Side-chain recognition between a minibinder and a DUF1476 protein

The target, a DUF1476 domain-containing protein from Rhodospirillales: MTDLLREIEKGYEAKYKLDEEMRFKAMCRCSKMFGLWAADHLGLDGQQADEYARRLVRLTLDGPHADAVVDTVLTDFHTAEVRLTDSDTNAAYHRFYAVACEQIGSDYPTPLGTDHVQVGG

The starting minibinder, 93 residues long: DSEERERFREILEKYAEELSELIKKAGGVSDELVEELEELVDDSDDLEHALVMLLPLAKELKKQIKKRPKVDPEVLKMIESFLDKLADVAMLL

Co-folded model of the target and the binder:
């Protein structure tokens, strides 16, 4: 992973106060969402899109770095002549990572929300 | 919740056994690696954490196998297949 990519990820991890296990979950969820997004641009649907996303999640398990996942999509986009810049694709990854971090941080018990019904007293 | 904990426990035990068999088939099983695997299975209060920690053990085994002078391709293939199975679990995280 490049130092810049890791620093950006650290910013989102700190923002949502993720520990290492939650970070791992966020990376897997990010790779899944990013993969489904990429599959849509590649014209894959249904099971094909799921298999593409699963492949990216599998790459995440090989290492904690985004590089392999992003590079795979960049290569596939170039091969398929997808009309997105490398910068657009990298930005998409970071947006999905932010979403994943928000989801993981929000899934843990939060203070009672405005429309949440309190159980018991 | 309780049913979900039991399902995760079954997955953990199945994958821990599978990793143990891979370690045995690879040979030269380090006591340290076996002990870490046993601790994950025994200490199952946080089953999601235990499943996550199986990954570094599998990756360490793969790394050790690839460093050997004579790499058994069947063992390496089994490790890759195991990581593929862990990807199914990771898709649910």
């Amino acid at each position: 992973m490049t130092d810049l990519l890791r620093e950006i990820e650290k910013g989102y991890e700190a923002k949502y106060k993720l520990d290492e296990e939650m970070r791992f979950k966020a990376m897997c969820r990010c790779s899944k969402m990013f993969g489904l997004w990429a599959a849509d641009h590649l014209g894959l649907d249904g099971q094909q899109a799921d298999e593409y996303a699963r492949r990216l999640v599998r790459l995440t398990l090989d290492g904690p770095h985004a590089d392999a996942v992003v590079d795979t999509v960049l290569t596939d986009f170039h091969t398929a002549e997808v009309r997105l810049t490398d910068s657009d694709t990298n930005a998409a990854y970071h947006r999905f990572y932010a979403v994943a971090c928000e989801q993981i941080g929000s899934d843990y018990p939060t203070p009672l929300g405005t429309d949440h019904v309190q159980v018991g007293g | 919740d309780s049913e979900e904990r039991e399902r995760f426990r079954e997955i953990l035990e199945k994958y821990a056994e599978e990793l143990s068999e891979l370690i045995k088939k690879a040979g030269g099983v380090s006591d340290e690696l076996v002990e870490e695997l046993e601790e994950l299975v025994d200490d199952s209060d946080d089953l999601e954490h235990a499943l996550v920690m199986l990954l570094p053990l599998a990756k360490e085994l793969k790394k050790q196998i690839k460093k050997r002078p004579k790499v058994d391709p069947e063992v390496l293939k089994m490790i890759e297949s195991f990581l593929d199975k862990l990807a199914d679990v990771a898709m649910l995280l």

The site was largely helical. On the target, F24, C28, V57 and L61 offered nonpolar surface among the basic K25, R29, K32, R54 and R58 and the acidic E20, E21 and D62. The binder faced it mainly with its third and fourth helices. All structures and binding outcomes described here were computational estimates, and none was measured. Each mutant was built on, and compared with, the best design so far, called the template.

The first mutant was E48K/M91E. Binder E48 had formed a salt bridge with target K25, while M91 had lain against target K32, A53, R54 and V57. Modelling suggested that the pair severely hindered recognition. No reliable pose emerged. Reversing the charge beside K25 and putting a carboxylate into a partly nonpolar niche could each have been costly.

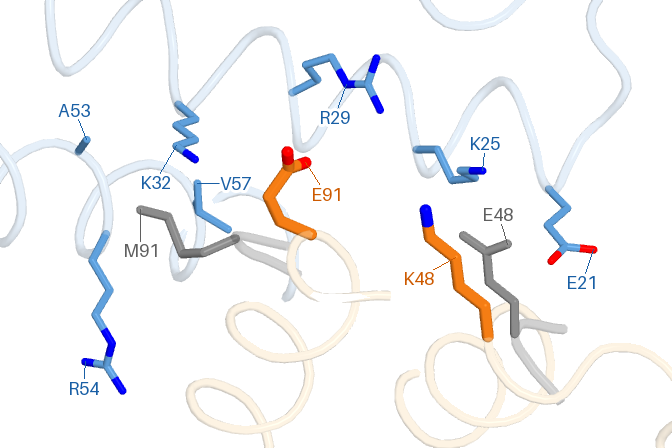
E48K/M91E overlaid on the template's pose near target E21, K25, K32 and V57, with old side chains gray, new ones orange and target residues blue. Each close-up shows one of several predicted models, with close polar atoms joined by dashes; the text goes by what most predictions agree on, which may be fewer bonds.

In L76V/A90Q, binder L76 had made no persistent contact, and A90 had rested against target C28. The mutant's predicted binding was judged worse than the template's. Its placement was uncertain; glutamine may have been too long or polar for the alanine's space, though L76V could have contributed.

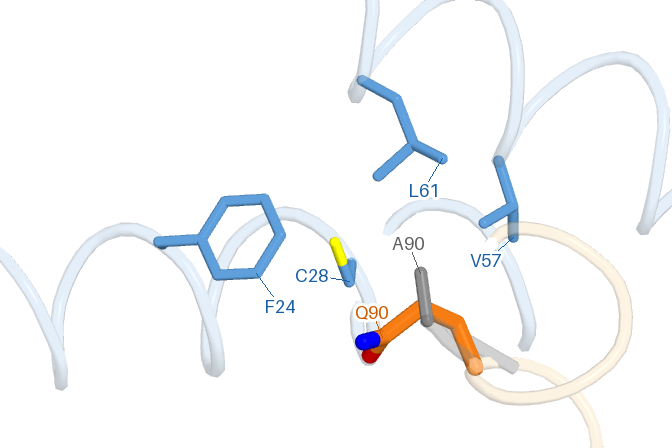
A90Q near target F24, C28, V57 and L61.

E80P/D84E replaced two fourth-helix acids, both salt-bridged to target R58. Placed in the template, the pair shifted predicted binding unfavorably. No convincing complex formed. Proline removes a charge and can distort a helix, while glutamate holds its charge farther out than aspartate, so either might have disturbed the pairing.

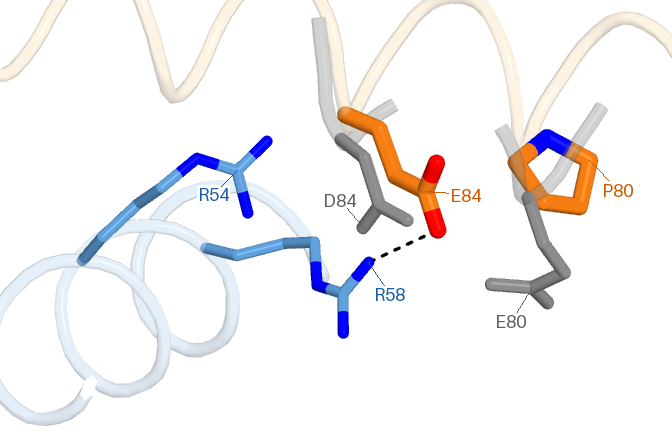
E80P/D84E beside target R54 and R58.

In V52M/K59R, binder V52 had touched target F24, and K59 had hydrogen-bonded to the backbone of target L61 and D62. Against the target, this mutant was predicted to perform on par with the template, which was retained. Methionine reached E21 as well as F24, but arginine kept only the bond to L61, and binder A90 left target C28. Gains and losses may have cancelled.

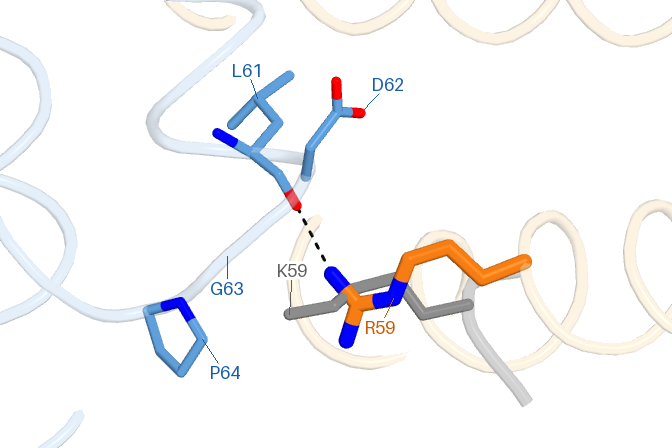
K59R beside target L61, D62, G63 and P64.

L83Y/K85Y/L93Q came next. Binder L83 had leaned on target R58, K85 had grazed target R54, and the terminal L93 had covered target F24 and K25 while hydrogen-bonding to R29 through backbone. Carrying these replacements, the binder was impaired in predicted binding. Y83 still met R58, but Y85 had no lasting partner and Q93 only brushed R29 and K32. Lost nonpolar contact at the terminus was one possible cause.

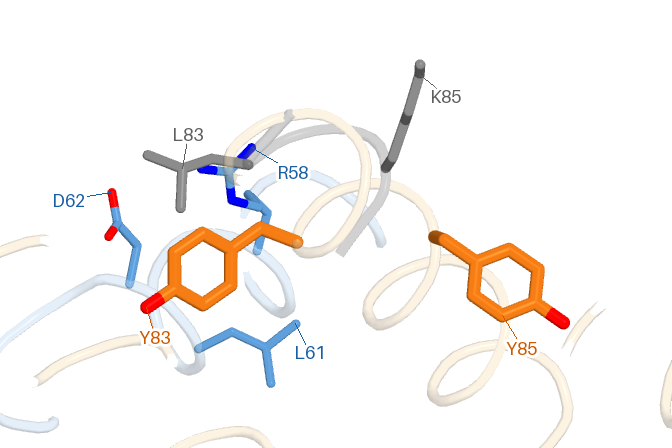
L83Y/K85Y near target R58, L61 and D62.

K59E/A87V/L93A changed binder K59 and L93 again, along with A87, which had sat against target R58. The model suggested that the combination hindered recognition. The pose shifted: V87 met target R54, V57 and R58, A93 kept only the bond to R29, and E59 lost the lysine's hydrogen bonds. Its acid now lay near target D62, where repulsion was plausible.

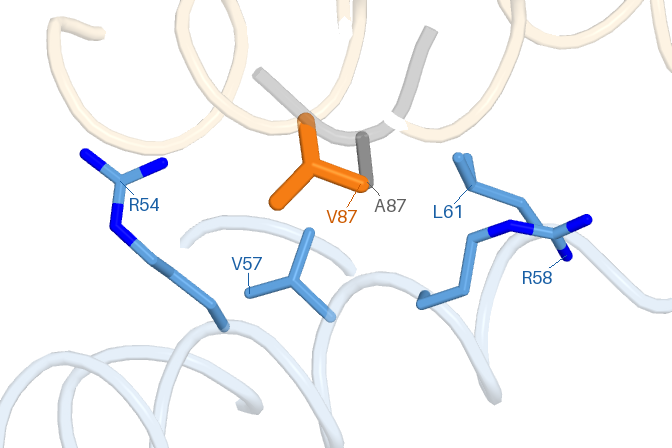
A87V among target R54, V57, R58 and L61.

In H49Q/V52M, binder H49 had made a backbone hydrogen bond with target E21, and V52 had touched target F24. Predicted binding was judged better, and this mutant became the template. Q49 scarcely reached E21, whereas M52 spread across E20, E21 and F24, and binder E80 gained a backbone hydrogen bond with target R58. Methionine's reach probably suited this surface, but its earlier pairing with K59R had brought no gain, and neither replacement was tested alone.

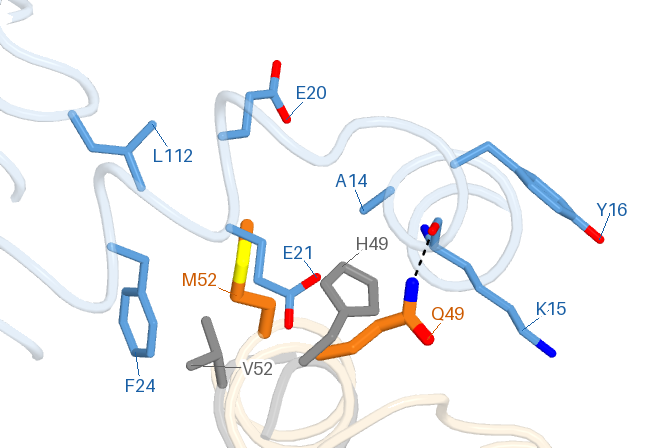
H49Q/V52M near target E20, E21 and F24, with the earlier binder laid onto the new pose.

L86F/D88T altered binder L86, at the fringe of target L61, and D88, salt-bridged to target R54. In this template, the pair shifted predicted binding sharply for the worse. No dependable pose remained, so the contacts offered no explanation.

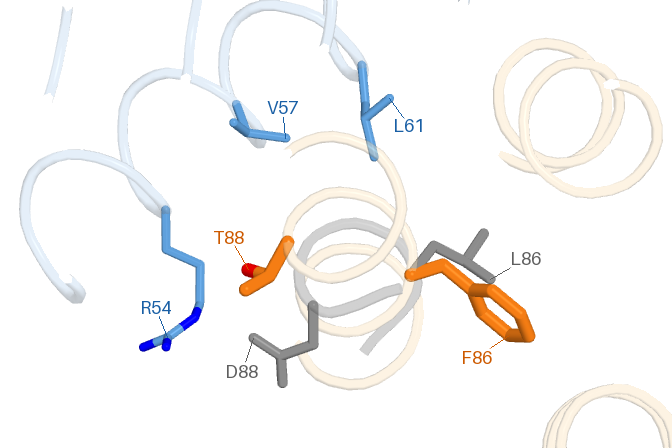
L86F/D88T overlaid on the template's pose near target R54, V57 and L61.

In L55I/D84Q/L93E, binder L55 had spanned target F24 and L61, D84 had paired with target R58, and L93 had met target F24, K25, C28 and R29. The mutant was predicted to perform far worse than the template. It could not be placed reliably. Reshaping one leucine, charging another and neutralizing an acid may have weakened several parts of the interface together.

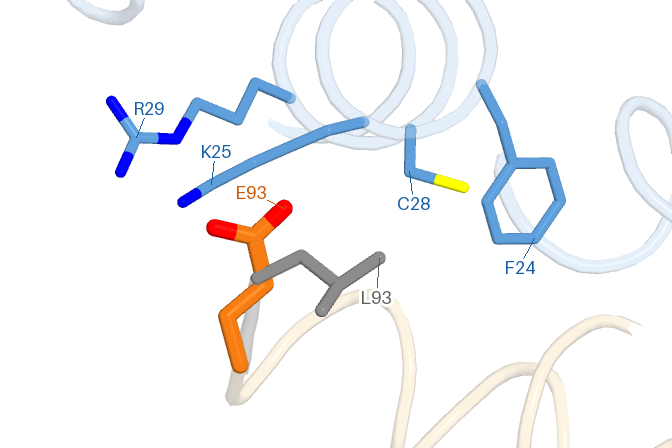
L93E overlaid on the template's pose near target F24, K25, C28 and R29.

A50L/P56K/A58L changed third-helix positions that had no regular contact with the target. Carrying them, the binder was improved in predicted binding, and it became the template. The new side chains made no lasting target contacts either, so any benefit was presumably indirect. Removing proline may have steadied the helix, and the leucines may have filled out the binder's own packing.

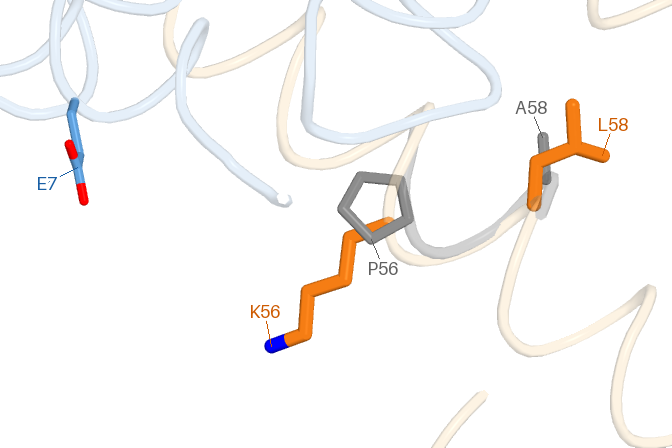
P56K/A58L shown with target E7.

In E48R/L55Y/L83D, binder E48 had paired with target K25, L55 had spanned target F24 and L61, and L83 had leaned on target R58. Modelling suggested a severe loss of recognition. R48 paired with target E20 instead, Y55 left F24 for R58, L61 and D62, and D83 formed a salt bridge with R58. Binder M52 lost E20 and E21. The new ion pairs apparently could not compensate for the disrupted packing.

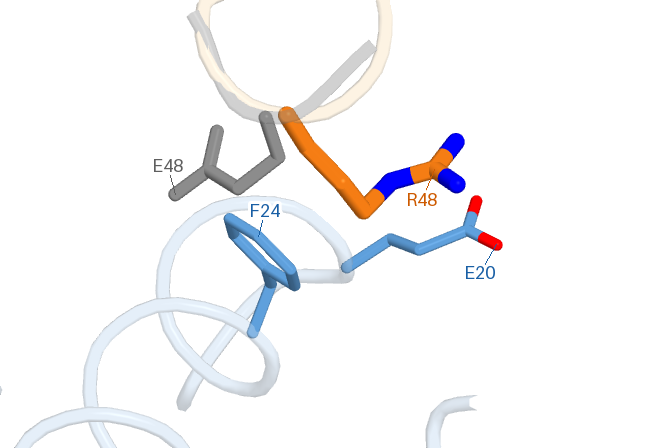
E48R near target E20 and F24, with the earlier binder laid onto the new pose.

L86F/D88T was then tried in the template bearing A50L/P56K/A58L. As before, binder L86 had skirted target L61 and D88 had paired with target R54. Predicted binding was judged better, and the mutant became the template. F86 and T88 only grazed those partners, while binder L83 and D84 gained packing with target D62 and R58, respectively, and L93 withdrew from target K25 and C28. The contacts did not clearly explain the reversal, which suggested that the pair's effect depended on the altered third helix.

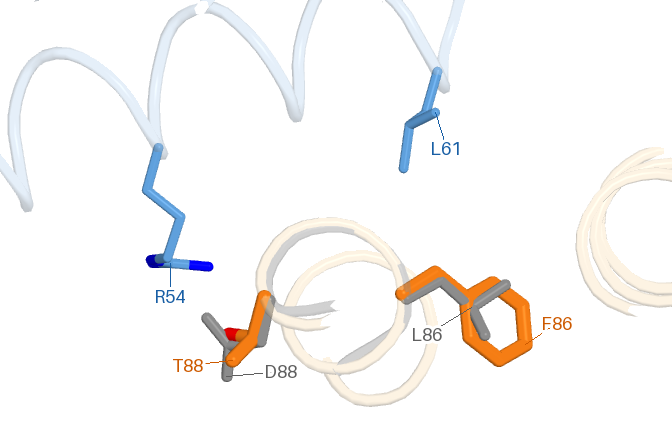
L86F/D88T near target R54 and L61.

In E48D/K59R, binder E48 had lain against target E21 and K25, pairing with the latter, and K59 had hydrogen-bonded to target L61 and touched D62. The replacements shifted predicted binding strongly downward. D48 kept the salt bridge but lost its packing against E21, and R59 lost the hydrogen bond. Conserving charge seemed insufficient here, although K59R had been tolerated alongside V52M in the starting design.

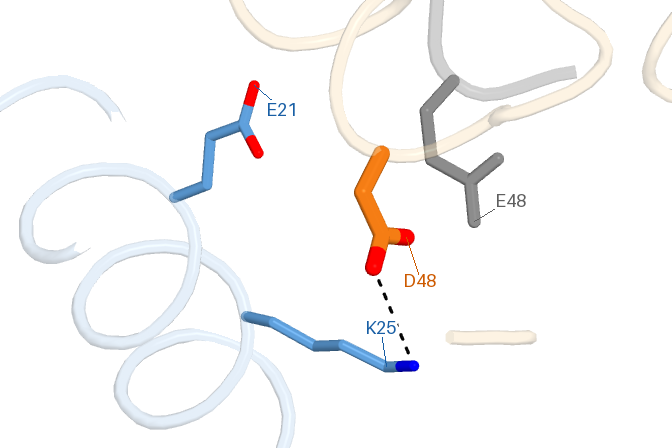
E48D beside target E21 and K25.

E48D/L83F shortened the same acid and enlarged binder L83, which by then touched target R58, L61 and D62. This mutant was predicted to perform far worse than the template. D48 again paired with target K25 without packing against E21, and F83 retained only R58. Both side chains may have fitted less closely, a loss that a new salt bridge from binder K56 to target E20 did not offset.

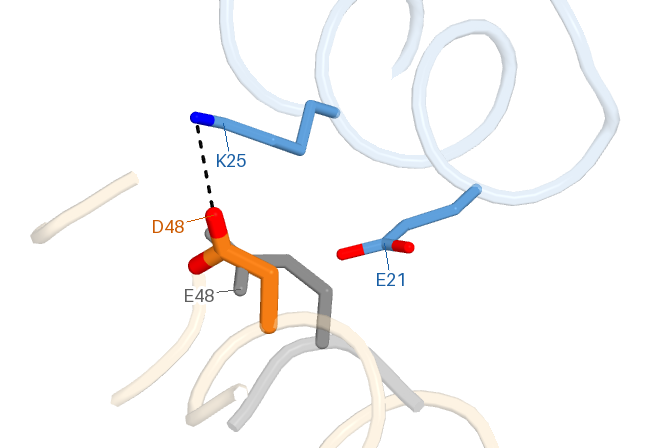
E48D with target E21 and K25.

K59R/A90Q changed binder K59, bonded to target L61, and A90, now nestled against target C28 and L61. Carrying both, the binder was greatly impaired in predicted binding. As with the earlier A90Q mutant, no trustworthy pose was found, consistent with limited room at position 90, though arginine might have shared the blame.

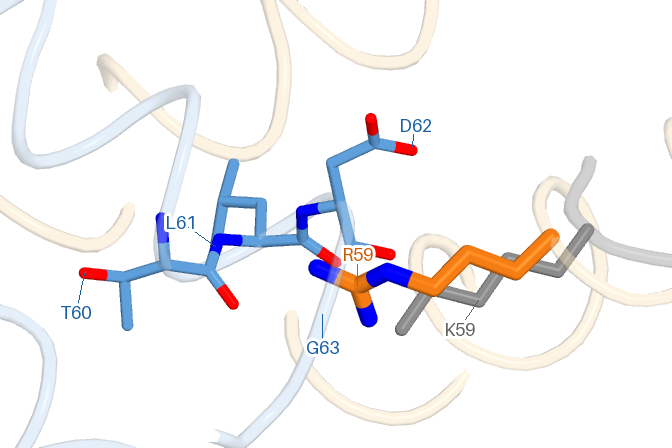
K59R overlaid on the template's pose near target T60, L61, D62 and G63.

In K59Y/A87W/L93Q, binder K59 had engaged target L61 and D62, A87 had abutted target R58, and L93 had kept its backbone hydrogen bond with target R29. The model suggested that recognition was severely hindered. The complex had no well-defined arrangement. Tryptophan might have crowded R58, and tyrosine removed a positive charge near D62.

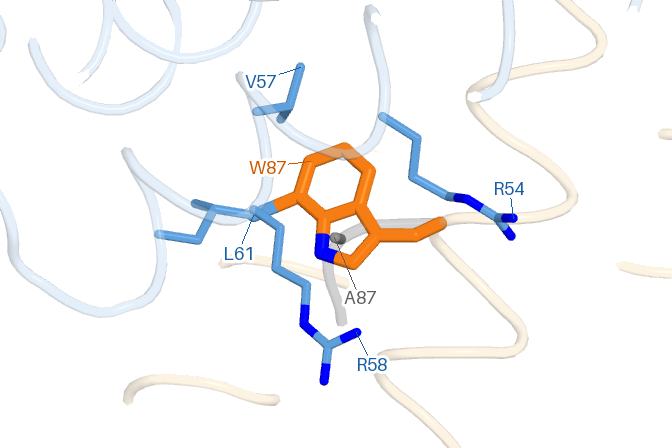
A87W among target R54, V57, R58 and L61.

The best design overall carried H49Q/A50L/V52M/P56K/A58L/L86F/D88T. It was predicted to bind far better than the starting design, with a confidently modelled interface.

Its sequence was: DSEERERFREILEKYAEELSELIKKAGGVSDELVEELEELVDDSDDLEQLLMMLLKLLKELKKQIKKRPKVDPEVLKMIESFLDKFATVAMLL

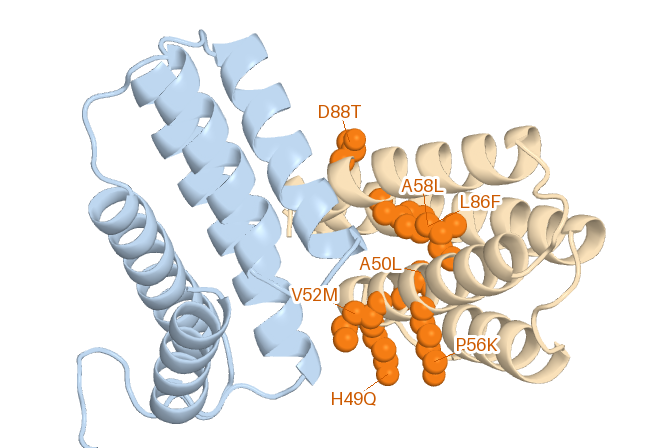
The final complex, with the target pale blue, the binder pale orange and side chains that differ from the start shown as orange spheres.

The predictions favored nonpolar cover for target F24 and L61, supplied by binder L51, M52 and L55, with L83 spanning target R58, L61 and D62 and M91 lying against target A53 and V57. They favored small side chains at binder positions 87 and 90, and leucine at the terminus. Around this packing, they favored binder E48 opposite target K25, E80 and D84 opposite target R58, and K59 and K62 near target L61 and D62. Behind the contacts, a third helix without P56 and with added leucines was preferred, and only in that setting was L86F/D88T favorable.

Because replacements always came in groups, individual preferences remained inferences. With that caution, the predictions argued against reversing or shortening the acid at binder position 48, putting an acid at 59 or 91, enlarging 87 or 90, and exchanging the leucines at 55 and 83 for aromatic or charged side chains.